Interviewer: An asparagine in a loop, with helices close by, marks the site on our target, the small ribosomal subunit protein bS6. The binder is a nanobody, and residues are numbered sequentially along each chain.

The target sequence is: MRPYEILVIVDPKPTDEEVTALLTQLGEQAKSLGLEVDKVDNWGKRRLAYDIRKQREGTYAVFEAKAEPSMVKELERQLRLNENVLRFLSTRVPVRSKKARSRKLPEPPDGDTKVLEEVV

The starting nanobody is: QVQLVETGGGLVQPGGSLRLSCTASGFTLQRFGMNWVRQAPGKGLEWLSRIGAFVGYIKYADSVKGRFTISRDNAKNTLYLQMNSLQPDDTAVYFCARENYLSEAGYPIFDSWGQGTQVTVSS

Here is the predicted structure of the unmutated complex.
């Protein structure tokens, strides 16, 4: 089991209360796959990194979890098909950064590649 | 306990309209994909319409596009089907069904059904 930070950006159309309920459901989905979900940080509604012409905002949330790589891969497959999820990115956390703040995701991901931000 | 109760069925003349209701209890209706399905006498199940969880993307079967409208009222925890221009071959028992959000994406699995409401369209 290794520590992961999983960024999820959800559709801005639901209300704040509805987004909280959605994030709770995603946490339960993760747990049903075997992930040990330690924390869910709701960063609130933010503009996407894209041009404002796309008229996209999203609620940024970070799931801090311990998991096997196969569990994360299955969660990502489910997130990709969730119509309420705009973007997601899974990042493995180095062991030494465990006490550091978990908010090190400066830009939203563009695709379904779970390790793109790991090099940064 | 999850329960779904359909109401609003009845007898209507061809060309008429009905509004079906599906009241949910034991869960928050908006948190799940919800569907309307019907079964005509002696026939199999026919999927009619879907509204997705939260955002609520809507889809219709070709047989009902333009005549039927799916909607929901979150305050009443109730799903609706407005049916217009009804014809005799719309005669069926109409069910609402909840999608299982823990199932495999791409193929919704219905984990809860109502008991249905009878709609009869005849002269």
């Amino acid at each position: 089991m290794r520590p992961y930070e999983i960024l999820v950006i959800v559709d801005p159309k639901p209300t704040d209360e509805e987004v909280t309920a959605l994030l709770t459901q995603l946490g339960e989905q993760a747990k049903s796959l075997g992930l040990e979900v330690d924390k869910v940080d709701n960063w609130g509604k933010r503009r996407l990194a894209y041009d404002i012409r796309k008229q996209r905002e999203g609620t940024y949330a970070v799931f801090e979890a311990k998991a096997e790589p196969s569990m994360v891969k299955e969660l990502e497959r489910q997130l990709r098909l969730n119509e309420n999820v705009l973007r997601f990115l899974s990042t493995r956390v180095p062991v030494r950064s465990k006490k550091a703040r978990s908010r090190k995701l400066p830009e939203p991901p563009d695709g379904d590649t779970k390790v793109l931000e790991e090099v940064v | 306990q999850v329960q779904l109760v359909e109401t609003g069925g009845g007898l209507v003349q061809p060309g008429g309209s009905l509004r079906l209701s599906c009241t949910a209890s034991g869960f928050t209706l908006q948190r799940f994909g919800m569907n309307w399905v019907r079964q005509a006498p002696g026939k199999g199940l026919e999927w009619l319409s879907r509204i997705g969880a939260f955002v609520g993307y809507i889809k219709y079967a070709d047989s009902v596009k333009g005549r039927f409208t799916i909607s929901r009222d979150n305050a009443k925890n109730t799903l609706y089907l407005q049916m217009n221009s009804l014809q005799p071959d719309d005669t069926a028992v109409y069910f609402c069904a909840r999608e299982n959000y823990l199932s495999e994406a791409g193929y919704p699995i219905f984990d809860s059904w109502g008991q249905g409401t009878q709609v009869t369209v005849s002269s």

What kind of evidence do we have about the surface around that residue, Asn84?

Designer: Every structure and every change in binding is computed, with nothing measured. Each mutant is compared with the best design so far, which we call the reference.

Interviewer: Take E104D in the binder's CDR3. The starting design has no reliable placement on the target, so Glu104 has no contacts to describe. Does the mutant lose affinity?

Designer: No, predicted affinity is about the same. The Asp104 mutant cannot be placed reliably either, and the start remains the reference.

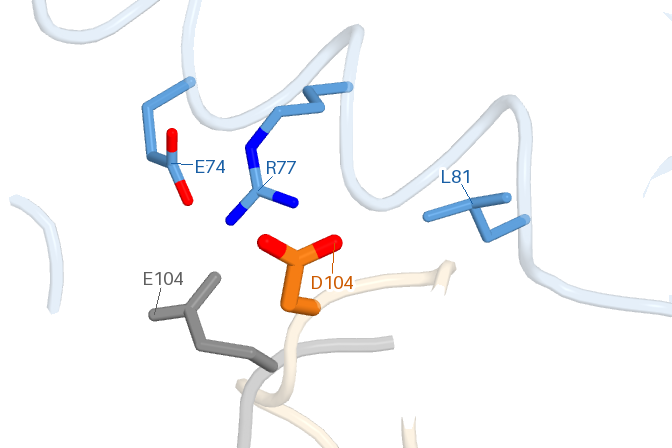
E104D is shown near target Glu74, Arg77 and Leu81, with the old side chain in gray, the new one in orange and target residues in blue. Each close-up shows one of several predicted models, with close polar atoms joined by dashes; the discussion ignores those that don't recur across predictions.

Interviewer: Gly52 in CDR2 likewise has no dependable contacts. Does G52S compromise recognition of the target?

Designer: Yes, recognition is predicted to suffer, so glycine stays. With both complexes uncertain, contacts cannot tell us why.

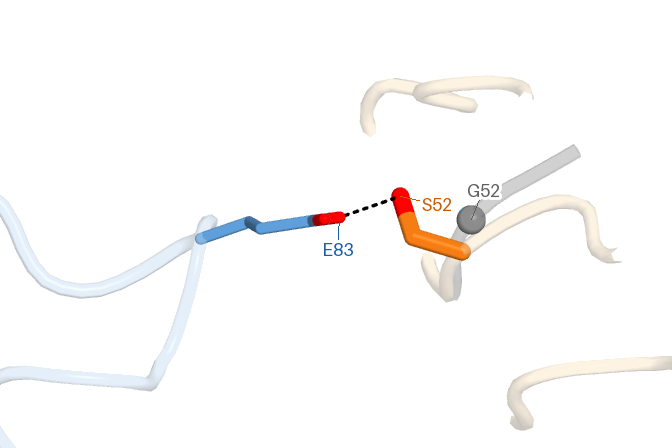
G52S is shown beside target Glu83.

Interviewer: Q30N shortens Gln30 in CDR1, whose partners are also unknown. Would you estimate that it improves, impairs or maintains binding?

Designer: It likely improves binding, by a large predicted margin, and becomes the reference. The nanobody now has a well-defined position, with its Asn30 hydrogen bonding to target Glu18. Both side chains end in an amide, so the shorter reach may be what suits this helix.

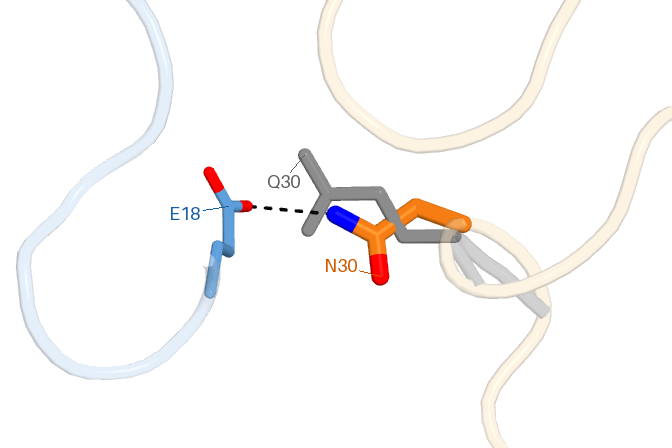
Q30N is shown with target Glu18.

Interviewer: In that reference, binder Val55 in CDR2 rests against target Asp11, Pro14 and Asn84, with a backbone hydrogen bond to Asn84. Where does V55A land?

Designer: Below the reference in predicted binding. Ala55 touches target Asp11, Lys13 and Pro14, with backbone hydrogen bonds to Lys13 and Asn84. Binder Tyr57 gains a hydrogen bond to target Asp11, while binder Leu102 leaves target Glu28. The added bonds apparently do not repay the lost packing, including that against Asn84.

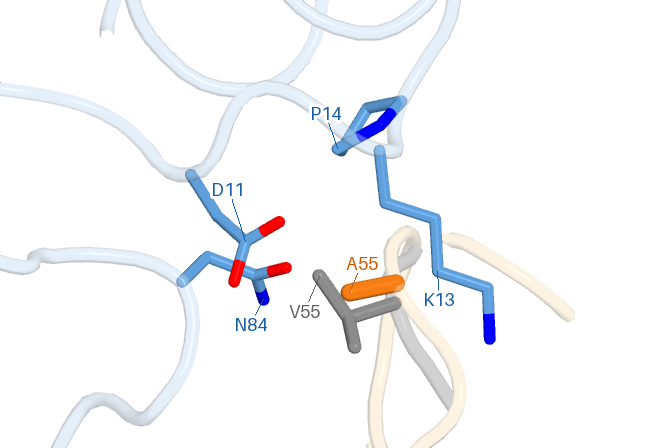
V55A is shown among target Asp11, Lys13, Pro14 and Asn84.

Interviewer: Its CDR2 neighbor Phe54 nestles among target Pro14, Glu18, Ala21, Leu22, Gln25 and Asn84. Does the F54E mutant lose affinity?

Designer: Yes, predicted affinity falls sharply, and no convincing complex emerges. Glutamate probably fills the ring's space poorly, and it would bring a negative charge onto a partly nonpolar patch beside target Glu18.

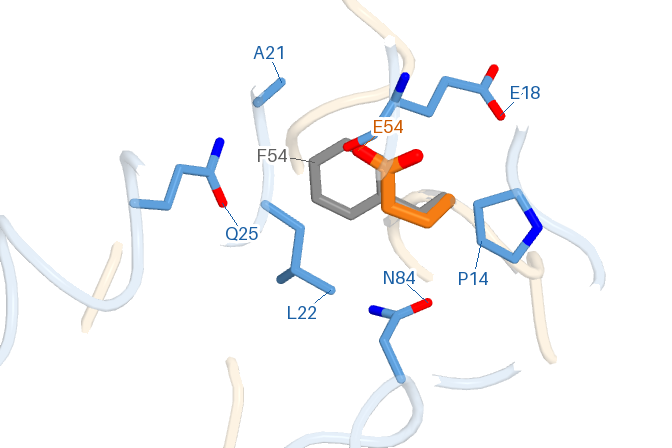
F54E is laid onto the reference's pose, among target Pro14, Glu18, Ala21, Leu22, Gln25 and Asn84.

Interviewer: Return to binder Val55, against target Asp11, Pro14 and Asn84. Does V55F compromise recognition?

Designer: Yes, severely, in the prediction. Phe55 keeps those partners and also reaches target Val10, Glu18, Val19 and Leu22, but the nanobody shifts. Binder Arg31, Tyr57 and Tyr101 gain hydrogen bonds to target Gln25, Asp11 and Gln29, respectively. Meanwhile binder Asn30 loses its bond to Glu18, and Arg31 loses its packing against target Ala21 and its backbone bond to Gln25. The ring seems to make room for itself at the expense of CDR1's fit.

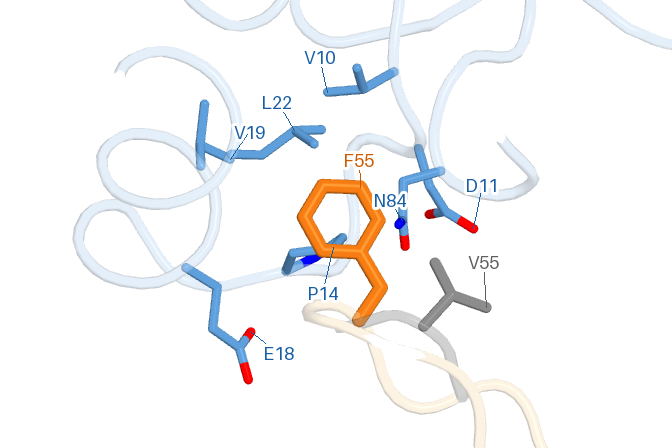
V55F is shown with target Val10, Asp11, Pro14, Glu18, Val19, Leu22 and Asn84.

Interviewer: Tyr101 in CDR3 lies against target Gln25 and Gln29, with a hydrogen bond to Glu28 and a backbone bond to Gln29. What is your estimate for Y101L?

Designer: It is expected to impair binding greatly. Leu101 retains the Gln25 contact and the backbone bond, but loses the Gln29 packing and the Glu28 bond. Binder Leu102 also parts from Glu28, although binder Glu104 gains a salt bridge with target Arg77. This polar helix face probably suits tyrosine's broad ring and hydroxyl.

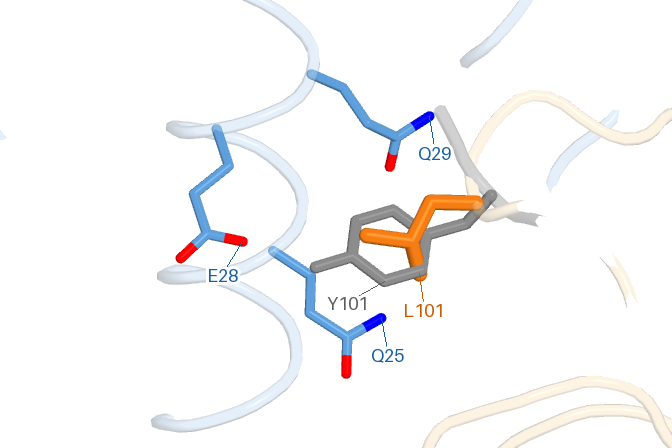
Y101L is shown against target Gln25, Glu28 and Gln29.

Interviewer: F54N replaces the binder's ring between target Pro14, Asn84 and the helix carrying Leu22. Where does this mutant land relative to the reference?

Designer: Far below it in predicted binding, without a trustworthy placement. Asparagine is neutral, which suggests that charge alone does not explain the glutamate result. Both edits remove a large hydrophobic surface.

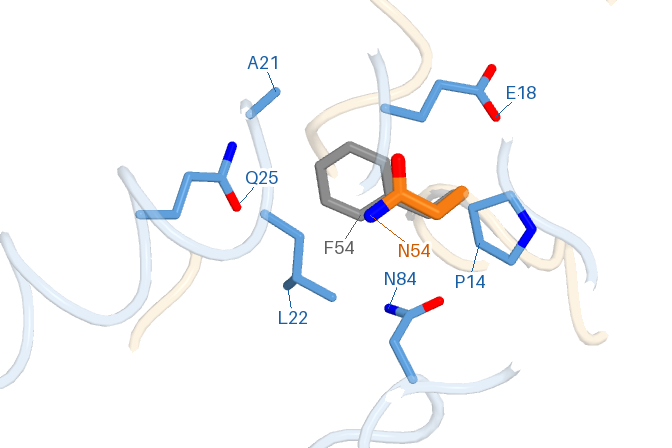
F54N is overlaid on the reference's pose, with target Pro14, Glu18, Ala21, Leu22, Gln25 and Asn84.

Interviewer: E104D comes up again, now with Asn30 present. Here binder Glu104 only grazes target Glu74 and Arg77. Does the mutant lose affinity?

Designer: No, it gains predicted affinity and becomes the reference. Asp104 forms a salt bridge with target Arg77 and a hydrogen bond to Gln78. Binder Ala105 settles against target Leu81, and binder Tyr101 trades its Gln29 contacts for packing against target Glu28. The shorter acid seems better positioned. Since the same edit makes little difference to the start, its benefit may depend on an already seated nanobody.

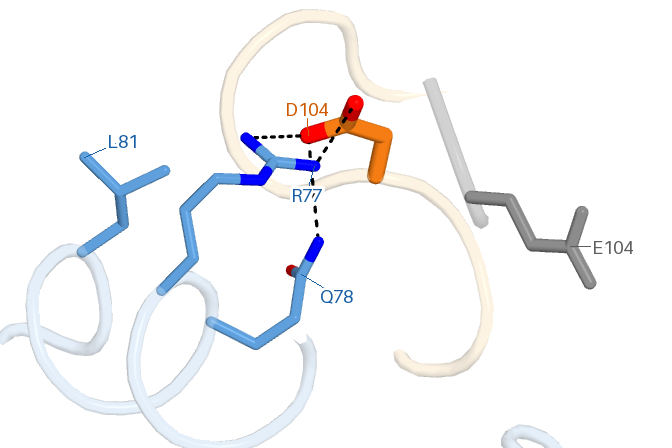
E104D is shown with target Arg77, Gln78 and Leu81.

Interviewer: Binder Ala53 in CDR2 makes a backbone hydrogen bond to target Asn84. Does A53L compromise recognition?

Designer: Yes, modelled recognition is far worse, and the binding position becomes uncertain. Leucine has the same backbone, so I infer that its bulk keeps the loop from approaching Asn84 closely.

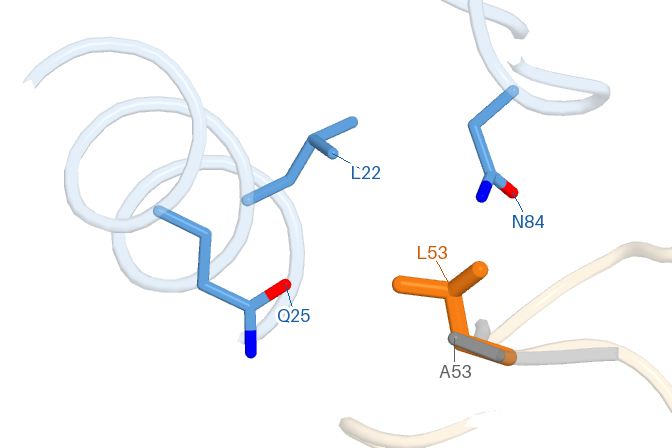
A53L is laid onto the reference's pose, near target Leu22, Gln25 and Asn84.

Interviewer: Binder Ala105 in CDR3 touches target Leu81 and has a backbone hydrogen bond to Gln78. Should A105Y improve, impair or maintain binding?

Designer: It is predicted to maintain binding, and the reference keeps alanine. Tyr105 preserves those contacts and also touches target Asn82, while binder Tyr57 gains a backbone bond to target Glu83. However, binder Asp104 now lies close to target Glu74, and repulsion between the acids may cancel the gains.

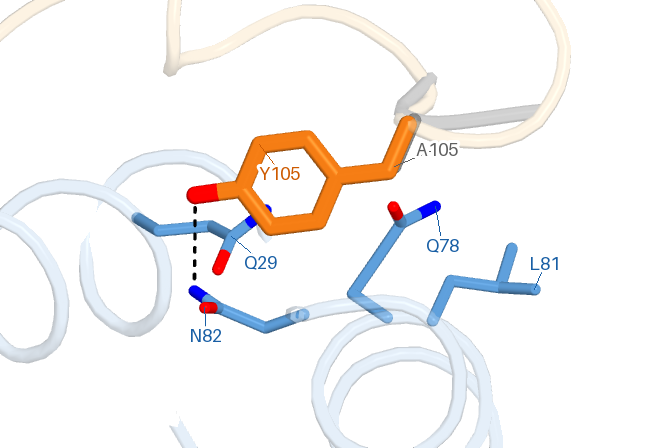
A105Y is shown with target Gln29, Gln78, Leu81 and Asn82.

Interviewer: Binder Phe54 currently contacts target Glu18, Ala21, Leu22, Gln25 and Asn84. Where does F54L land?

Designer: Far below the reference, by prediction, with no dependable bound arrangement. Hydrophobic character alone appears insufficient. Together with the glutamate and asparagine mutants, this points to the size and flat shape of the ring.

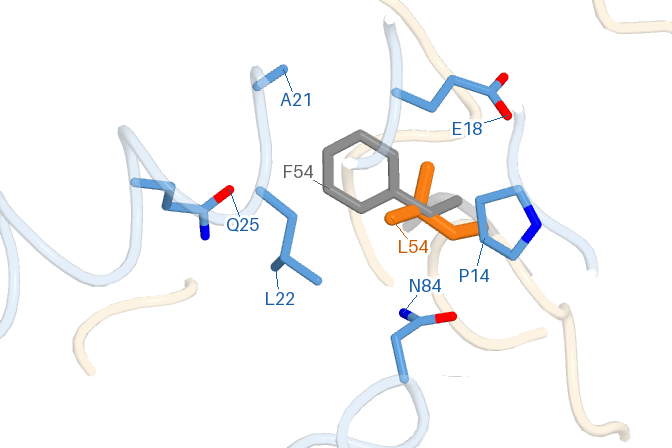
F54L is shown among target Pro14, Glu18, Ala21, Leu22, Gln25 and Asn84.

Interviewer: Tyr57 in CDR2 leans on target Glu83. Does the Y57K mutant lose affinity?

Designer: No, computed affinity rises, and this becomes the reference. Lys57 still lies against Glu83, and both it and binder Gly56 gain backbone hydrogen bonds to that residue. Binder Val55 now touches Glu83 too, and Phe54 regains target Pro14. A positive charge may suit this acidic neighborhood, but no salt bridge appears, so a closer fit of CDR2 is also a plausible reason.

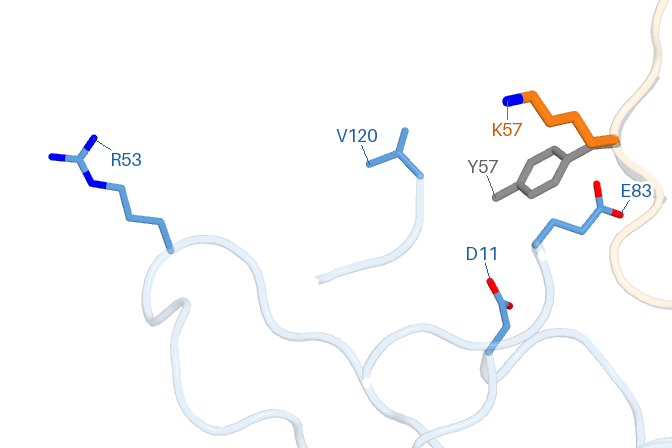
Y57K is shown with target Asp11, Arg53, Glu83 and Val120.

Interviewer: Binder Val55 now sits against target Asp11, Pro14, Glu83 and Asn84, with backbone bonds to Lys13 and Asn84. Does V55N compromise recognition?

Designer: Yes, predicted recognition drops steeply, and the nanobody has no clear placement. Despite the polar neighbors, this spot seems to favor nonpolar packing. An amide might shed water there without finding suitable partners.

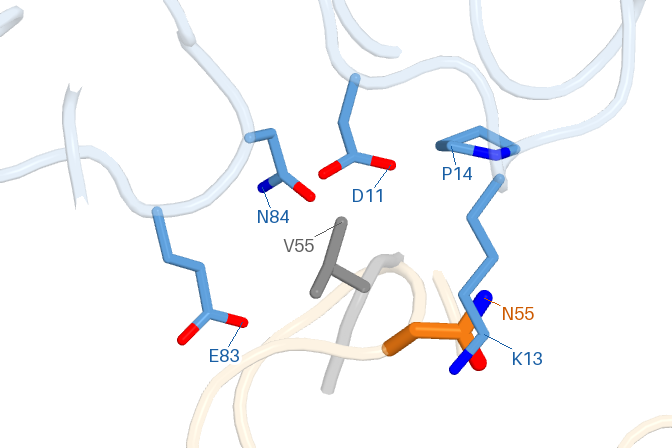
V55N is overlaid on the reference's pose, with target Asp11, Lys13, Pro14, Glu83 and Asn84.

Interviewer: With Val55 making those same contacts, what do you estimate for V55F in this reference?

Designer: Again it is expected to impair binding greatly, this time leaving no credible complex to inspect. Phenylalanine is probably too large for the space between the target's loops, so valine stays.

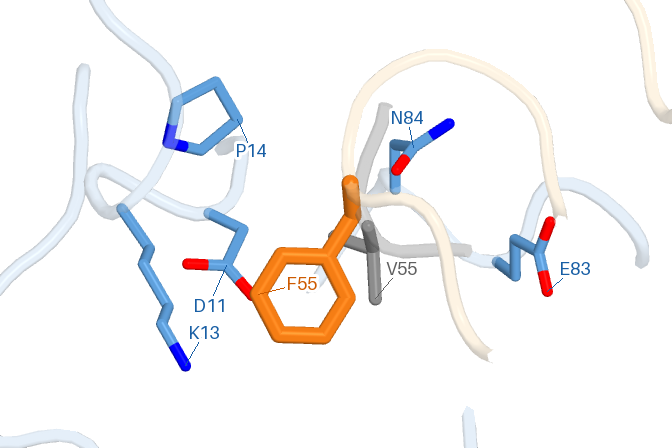
V55F is shown with target Asp11, Lys13, Pro14, Glu83 and Asn84.

Interviewer: Which design comes out best overall?

Designer: The one carrying Q30N, E104D and Y57K. It ranks far above the start, and its interface is predicted with confidence.

Its sequence is: QVQLVETGGGLVQPGGSLRLSCTASGFTLNRFGMNWVRQAPGKGLEWLSRIGAFVGKIKYADSVKGRFTISRDNAKNTLYLQMNSLQPDDTAVYFCARENYLSDAGYPIFDSWGQGTQVTVSS

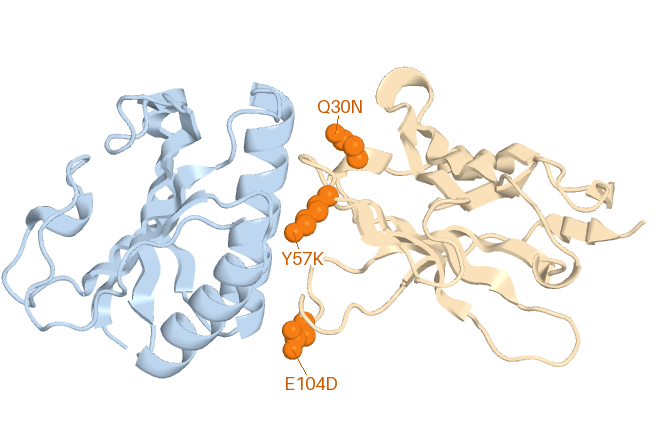
The whole final complex is shown with the target in pale blue, the binder in pale orange and side chains that differ from the start as orange spheres.

Interviewer: What does this target want from a binder?

Designer: The predictions favor a closely fitted CDR2 around target Asn84. That means a small Ala53, an aromatic Phe54 against target Pro14, Ala21 and Leu22, and a compact, branched Val55. Binder Gly56 and Lys57 add backbone bonds to target Glu83.

Around that core, they favor polar groups with suitable reach: binder Asn30 for target Glu18, Tyr101 for target Glu28, and Asp104 for target Arg77 and Gln78. Binder Arg31 forms a salt bridge with target Glu17, and binder Leu102 rests on target Glu28 and Gln29, though no mutant tests either. Binder position 105 accepts alanine or tyrosine.

On the binder, the predictions argue against bulk at 53, losing the ring at 54, leucine at 101, and a smaller, larger or polar residue at 55. Serine at 52 also fares worse, though it is tried only in the starting design.